Designing a minibinder against a Cronobacter DUF2750 domain-containing protein

Target sequence: MKPSLQEINALFNKDGKERYQYFIKHVVDWECVWSLKDAQGFVTTEDADGKLSLPLWPAEAFARKCAIDEWIDIPAISISLDELMDDLLPDLIEDNIHVIAFMAPSEITVPTLSAIEVLNDLTEECNKY

Starting binder: MITLILNKEEFEKLKAYYIKKAKEEKAKVRIYRAPGKILGRFKEYDPKTDKFEFVLELILDKN

Predicted structure:
Amino acid sequence: MKPSLQEINALFNKDGKERYQYFIKHVVDWECVWSLKDAQGFVTTEDADGKLSLPLWPAEAFARKCAIDEWIDIPAISISLDELMDDLLPDLIEDNIHVIAFMAPSEITVPTLSAIEVLNDLTEECNKY
Amino acid sequence: MITLILNKEEFEKLKAYYIKKAKEEKAKVRIYRAPGKILGRFKEYDPKTDKFEFVLELILDKN
Repeated sequence: MKPSLQEINALFNKDGKERYQYFIKHVVDWECVWSLKDAQGFVTTEDADGKLSLPLWPAEAFARKCAIDEWIDIPAISISLDELMDDLLPDLIEDNIHVIAFMAPSEITVPTLSAIEVLNDLTEECNKY
Repeated sequence: MITLILNKEEFEKLKAYYIKKAKEEKAKVRIYRAPGKILGRFKEYDPKTDKFEFVLELILDKN
């Protein structure tokens, strides 16, 4: 999926709930999700309590827009929907790492979800088809 | 599970050990980049249960 620059800006300006609904629908539709990862691992954020959260995006272009500052040189990688649901999300559940679905570049307060919530929502969306 | 805080040399040696075991399907490896640290989570295969169980957490403190 390759959104136009206008689509990218419009989606980043939506609130977190709207971006999450878009994320669930389009990750299932396109069967692919994106993150930032290199040989030193997946990028994460850490909150004041030390809780880690892993960002996921519905398309490469969104992930690349967030590859700034300390993430500037970290490549965007794709993960199939099957790998996300069967491998990555189960590992995040066991590692107690939350998910940031569709992070925006300048977002100060980012809504996080547990990995089990994301897995459940993806499963429900998959059952619609 | 045991948590170890390591310097870079120690971290890379243990990471390489577990990556080698993962190629033999005897371990699973996840590595996360976090602010100020790198976090490795390693599981070992238990043939009695046919499952991977948590064994070790490695932390490379970059401060």

All structures and outcomes here come from computed models of the complex, not from measurements.

1. The first round makes G36S in a binder loop, where the glycine has no steady target contact. Is this likely to harm binding? Yes, it is predicted to be very harmful and is dropped. The variant cannot be placed confidently on the target, and the contacts do not explain why.

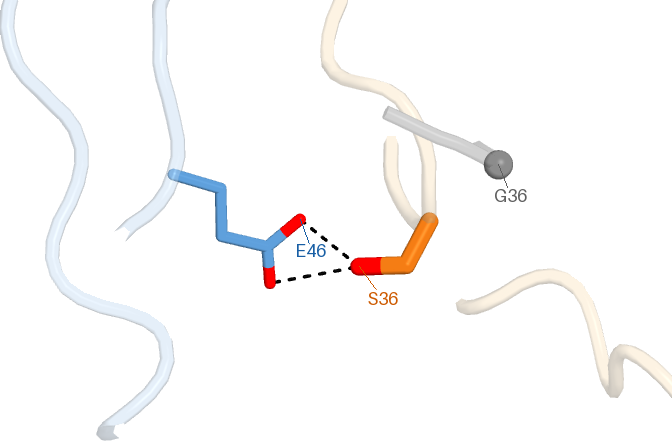
G36S near target E46, with the old side chain gray, the new one orange and target residues blue. The close-ups each come from a single predicted structure, whose polar contacts are dashed; only those that persist from model to model count as bonds in the text.

2. In K21R/K43R/T49K/K62L, only binder K43, on strand 3, starts with steady contacts: salt bridges to target D91 and E94. Does the variant bind more or less avidly? More avidly, the prediction suggests, and all four mutations carry forward. R43 rests against target D91 and bridges to E94 and D95, while binder K15 gains a hydrogen bond to target Q40. Arginine's broad charged tip may suit this acidic helix, but its contribution is not isolated.

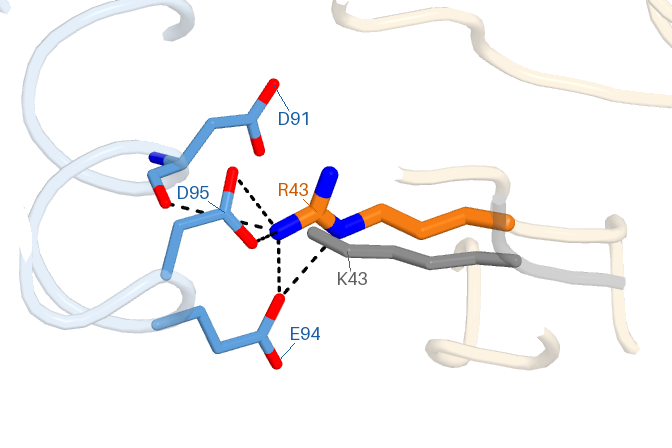
K43R with target D91, E94 and D95.

3. R30Q/A34I/R43F/L58P alters binder R30, which meets target D87, L88 and D91; A34, against target L52; R43, on the acidic helix; and L58, which lacks steady contact. Where does the variant land relative to the best design so far? Far below it in the prediction, with no reliable binding mode. Lost salt bridges or a proline within strand 4 could be responsible.

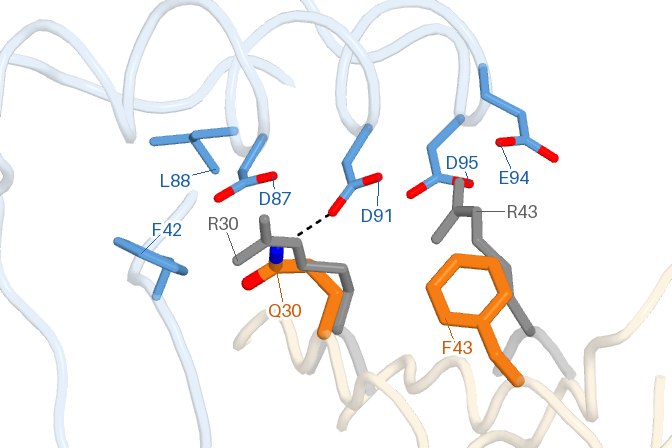
R30Q/R43F with target D87, L88, D91, E94 and D95.

4. G36S returns on the updated binder, where G36 still has no steady contact. Is it likely to be harmful? No, it is predicted to be beneficial and is kept. S36 hydrogen-bonds to target E46, partly through backbone, while binder K37 trades its salt bridge to E46 for contact with target L52. The new bonds may explain the gain, though round 1 shows that serine's effect depends on the rest of the binder.

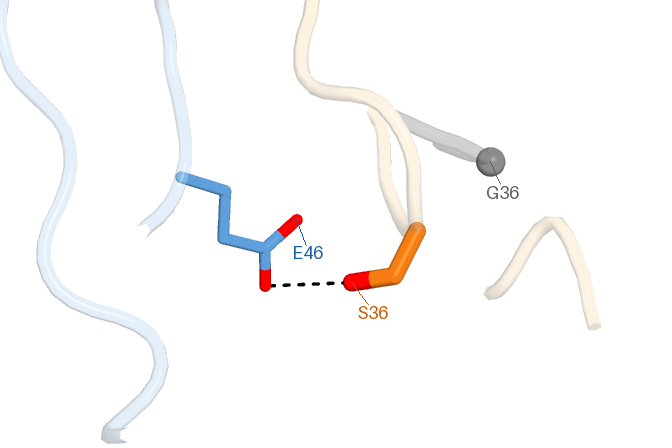
G36S beside target E46.

5. S36Q lengthens the side chain that hydrogen-bonds to target E46. Does the binder then hold on more or less avidly? Less avidly in the model, so serine stays. Q36 only grazes target E46, and binder K15 and L39 lose contact with target Q40 and L52, respectively. Glutamine may be too long to reproduce serine's bonding geometry.

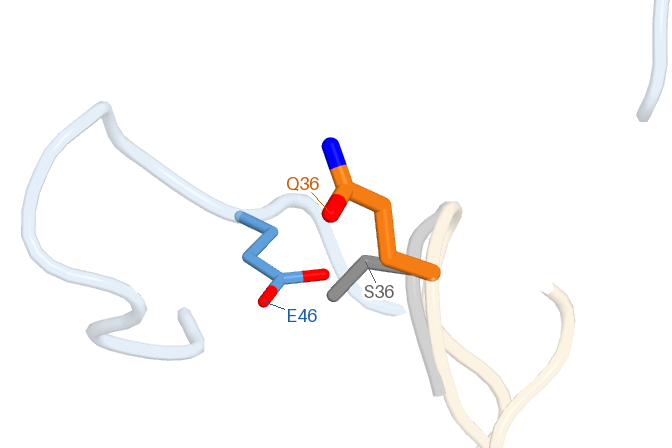
S36Q beside target E46.

6. A34K/S36R/L39I/R41N changes binder A34, S36 and L39, which between them touch target E46 and L52, and R41, which bonds to target D95 and the backbone of E94. Where does this variant stand against the best design so far? Far below it, with no dependable predicted complex. Lysine may crowd a site that suits alanine, and asparagine cannot keep the salt bridge to target D95.

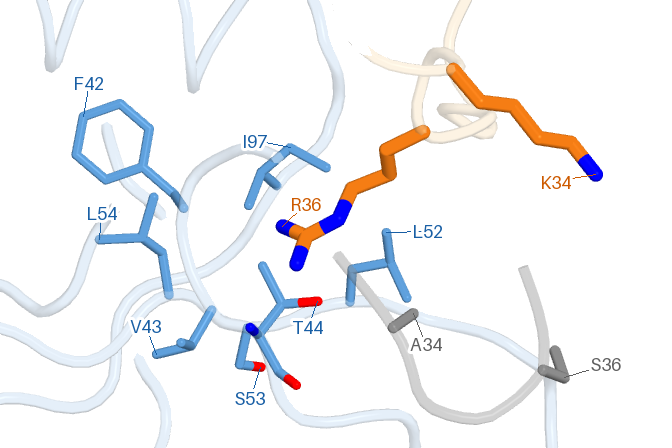
A34K/S36R overlaid on the earlier pose, with target T44, L52 and L54.

7. I31R replaces a binder strand 2 residue that lies against target Q40 and G41 and pairs backbone to backbone with F42. Is harm to binding likely? Yes, severe harm is predicted, and no convincing placement emerges. A long, charged side chain may disturb the fit where the strand joins the target.

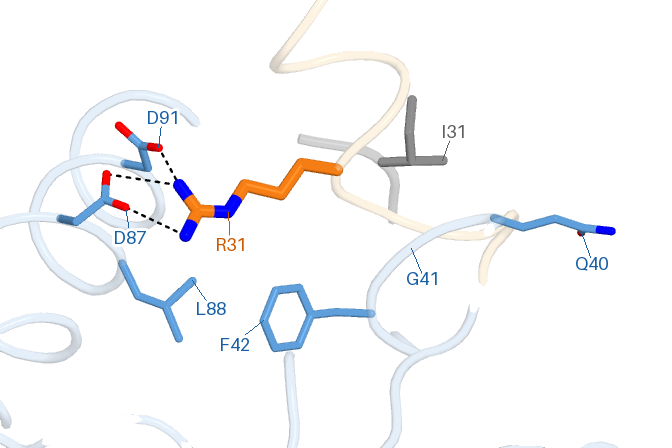
I31R with target Q40, G41, F42, D87, L88 and D91.

8. I31V trims one carbon from the same isoleucine beside target Q40 and G41. Is binding more or less avid afterward? Far less avid, by prediction, with the binder's position uncertain. Valine favors strands too, so isoleucine's particular size and shape probably matter.

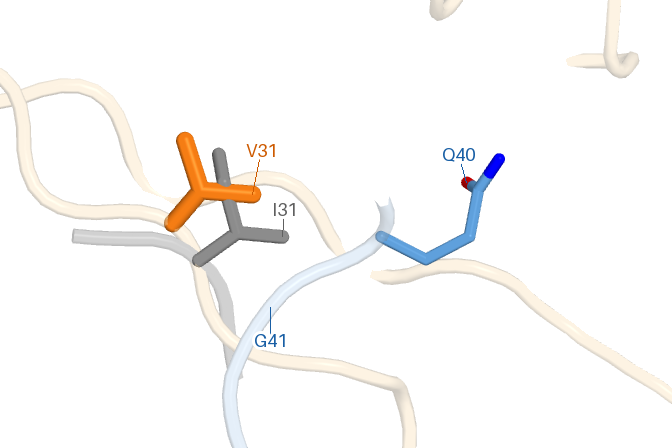
I31V with target Q40 and G41.

9. K15Q/I31R/Y32H/P35T changes binder K15 and I31, both touching target Q40, and P35, against target E46. It also replaces Y32, which nestles among target T44, L54, L92 and I97 and hydrogen-bonds to D95. Where does the variant rank beside the best design so far? Far below it, without a trustworthy modelled complex. Histidine may fill the tyrosine's site poorly, but I31R alone already causes a large drop.

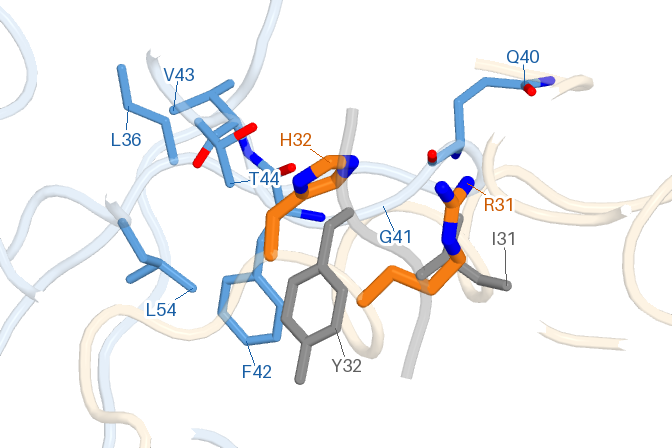
I31R/Y32H overlaid on the earlier pose, with target Q40, F42, T44 and L54.

10. K28R/R30L/S36N/K37R alters binder K28 and R30, both salt-bridged to target D87 and D91; S36, bonded to target E46; and K37, against target L52. Is this likely to hurt binding? Yes, it is predicted to be harmful. R28 keeps its bridges and R37 forms one to target E46, but L30 merely packs against target F42, L88 and D91, and N36 has no steady contact. The lost polar bonds plausibly outweigh the gains.

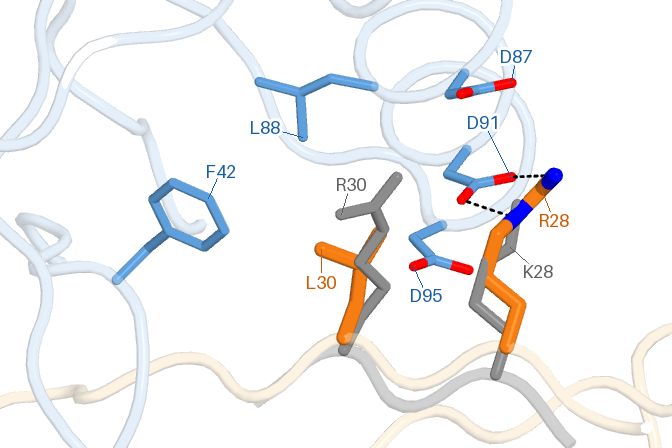
K28R/R30L with target F42, D87, L88 and D91.

11. R33T replaces a binder arginine that bridges to target D38, lies along Q40, G41, F42 and I74, and shares backbone hydrogen bonds with F42 and T44. Does the variant bind more or less avidly? Much less avidly, the model suggests, and it finds no clear position. Threonine probably lacks the necessary reach and charge.

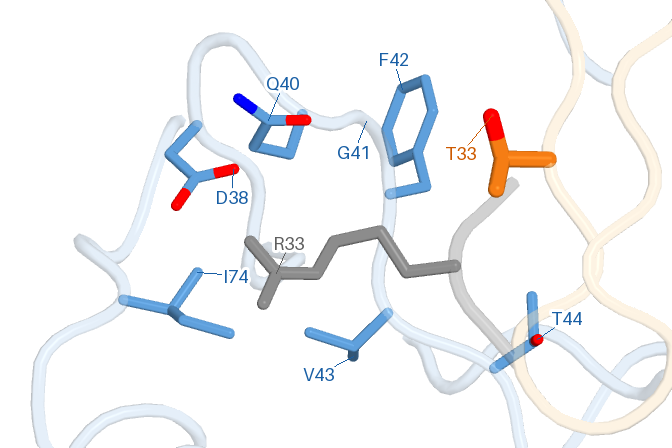
R33T overlaid on the earlier pose, with target D38, F42, T44 and I74.

12. R33I puts a hydrophobic residue in place of the same arginine, which reaches target D38 and I74. Where does it land relative to the best design so far? Far below it, with no reliable predicted arrangement. Isoleucine, like threonine, suits a strand, which suggests that backbone pairing is insufficient without arginine's side-chain contacts.

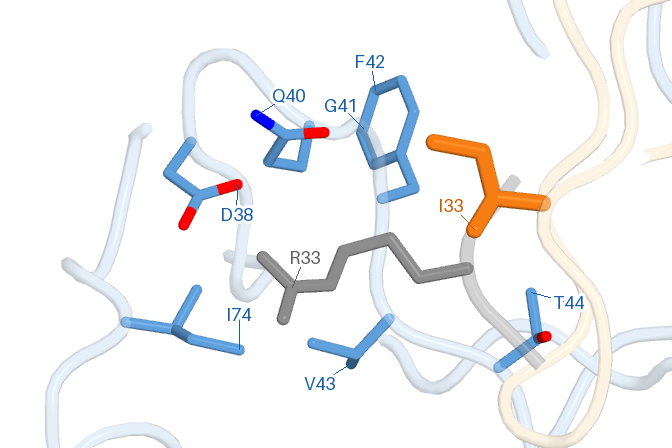
R33I overlaid on the earlier pose, with target D38, F42, T44 and I74.

13. I38N changes a binder strand 3 residue that only brushes target Q40. Is it likely to be harmful? Yes, a large loss is predicted, and the binding mode becomes uncertain. So faint a contact does not explain this; isoleucine may instead support the binder's own fold.

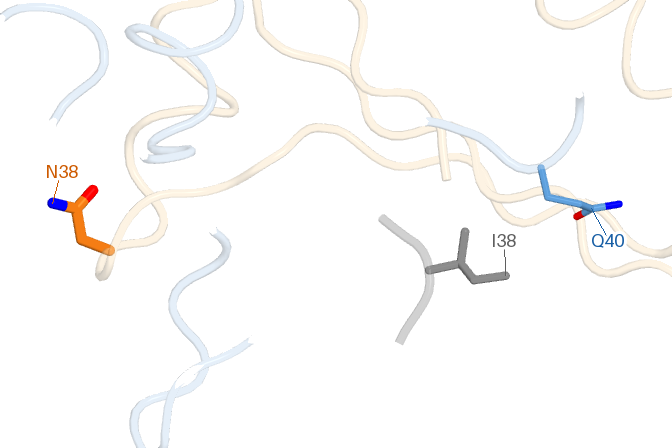
I38N overlaid on the earlier pose, with target Q40.

14. E12Y/S36H/K37Q/F54Y replaces binder E12 and F54, which skim target Q40 and E94, respectively; S36, bonded to target E46; and K37, against target L52. Is the resulting binding more or less avid? Far less avid in the prediction, and the binder shifts. Y12 and H36 scarcely reach the target, while Q37 and Y54 make no steady contact. Losing serine's hydrogen bonds may contribute, though no single mutation can be blamed.

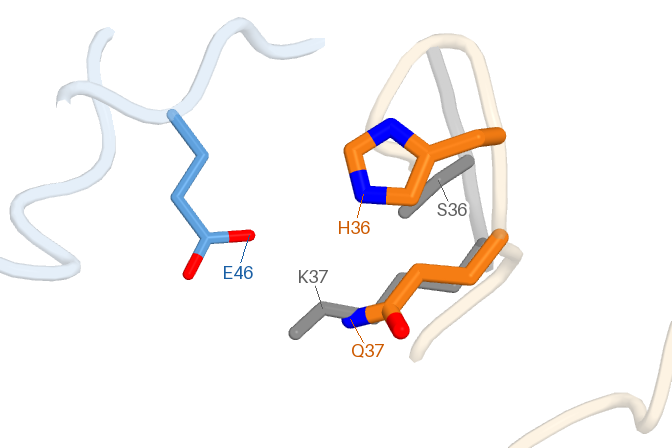
S36H/K37Q near target E46, with the old binder overlaid on the new pose.

15. I2E puts a negative charge on binder strand 1, where I2 has no steady target contact. Where does the variant land against the best design so far? Above it in the prediction, so I2E carries forward. E2 makes no steady contact either, and the interface offers no explanation for the gain.

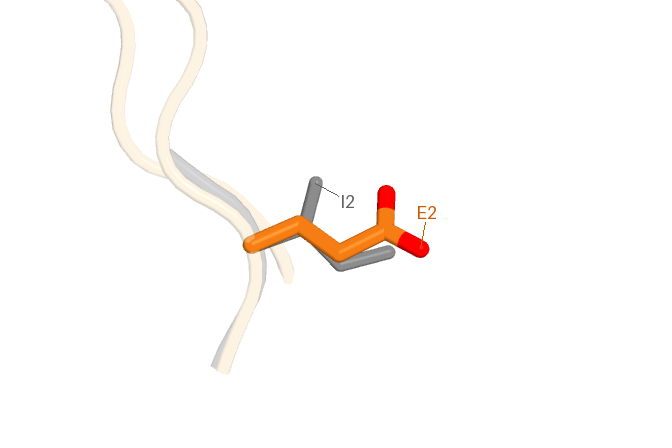
I2E, with no target residue close enough to draw.

16. I31L/Y32R/A34F/S36N alters binder I31, beside target Q40 and G41; Y32, among target L54, L92 and I97; and A34 and S36, both at target E46. Is this likely to damage binding? Yes, heavy damage is predicted, with no credible placement. A charge in the tyrosine's largely hydrophobic site and a bulky ring replacing alanine are both possible causes.

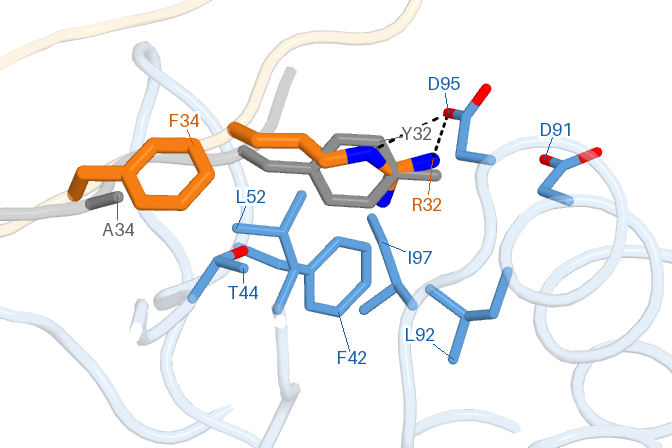
Y32R/A34F with target T44, L52, L54, L92, D95 and I97.

17. I5V shortens a binder strand 1 residue with no steady target contact. Does the variant bind more or less avidly? Apparently neither; predicted binding looks about the same, and I5 stays. V5 also lacks steady contact, which may explain the tolerance, although binder R41 loses its hydrogen bond to the backbone of target E94.

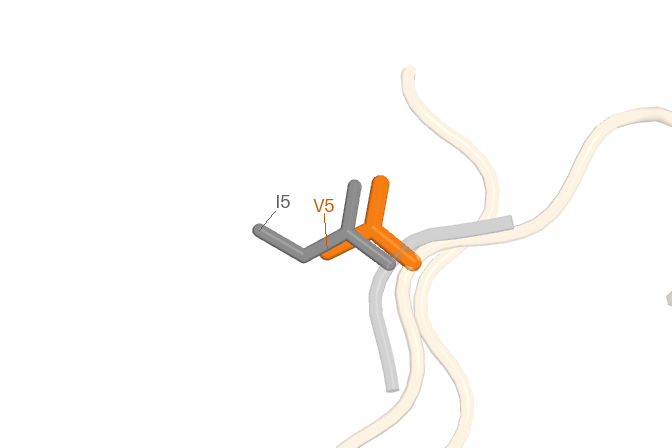
I5V, with no target residue close enough to draw.

18. L39E changes a binder strand 3 leucine that lightly touches target L52 and I97. Where does this variant sit relative to the best design so far? Far below it, with the modelled complex left in doubt. A carboxylate is probably unwelcome beside these hydrophobic residues on an otherwise acidic surface.

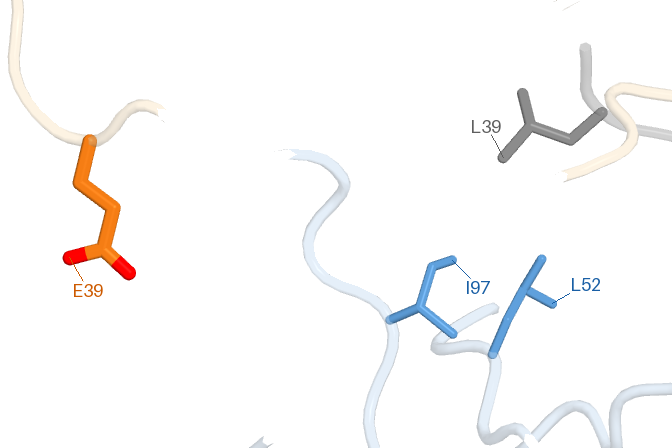
L39E overlaid on the earlier pose, with target L52 and I97.

19. R30E/I31V/R33M/R41A replaces binder I31, beside target Q40 and G41, and arginines that between them bridge to target D38, D87, D91 and D95. Is it likely to harm binding? Yes, great harm is predicted, and no definite binding mode remains. Lost salt bridges and charge repulsion probably contribute, though I31V is very damaging by itself.

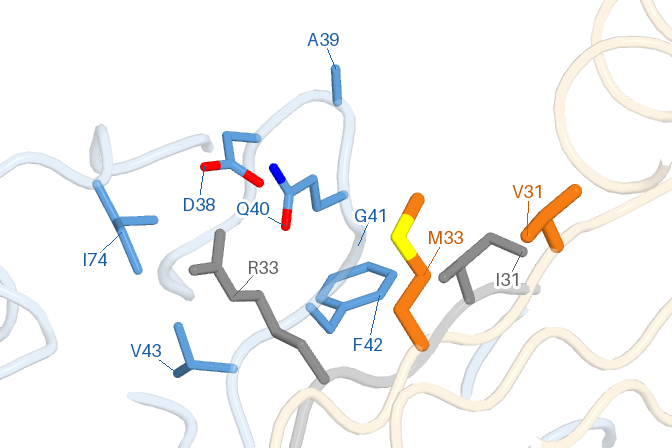
I31V/R33M overlaid on the earlier pose, with target D38, Q40, G41 and I74.

The best design overall comes from round 15 and carries I2E/K21R/G36S/K43R/T49K/K62L. It is predicted to be far better than the start, with a confidently modelled interface.

Final binder: METLILNKEEFEKLKAYYIKRAKEEKAKVRIYRAPSKILGRFREYDPKKDKFEFVLELILDLN

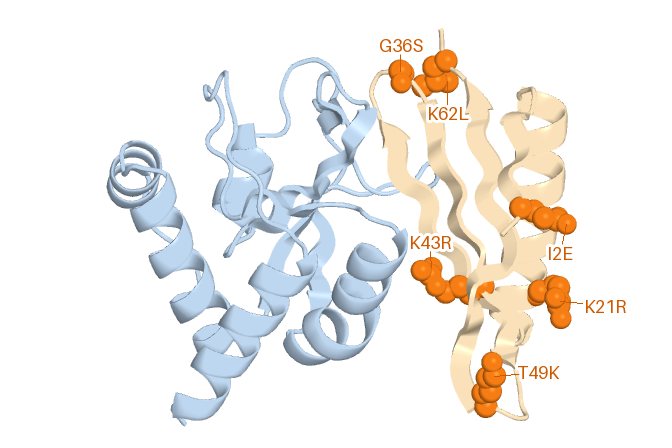
The final complex, with the target pale blue, the binder pale orange and side chains that differ from the start as orange spheres.

The predictions favor a binder strand that pairs with the backbone of target F42 and T44. On it, they prefer isoleucine at 31, against target Q40 and G41, and arginine at 33, reaching target D38. The best design also keeps aromatic Y32 among target L54, L92 and I97, and small A34 against target L52, although neither is tested alone.

Positive side chains at binder 28, 30, 41 and 43 complement target D87, D91, E94 and D95, a preference inferred from contacts and combined mutations. At binder 36, a small serine bonding to target E46 is favored, but only with the round 2 mutations present.

The models argue against even a conservative swap at binder 31, short neutral residues at 33, larger residues at 36, and stripping positive charge from opposite the acidic helix. They also disfavor polar replacements for binder I38 and L39, however little those residues touch the target.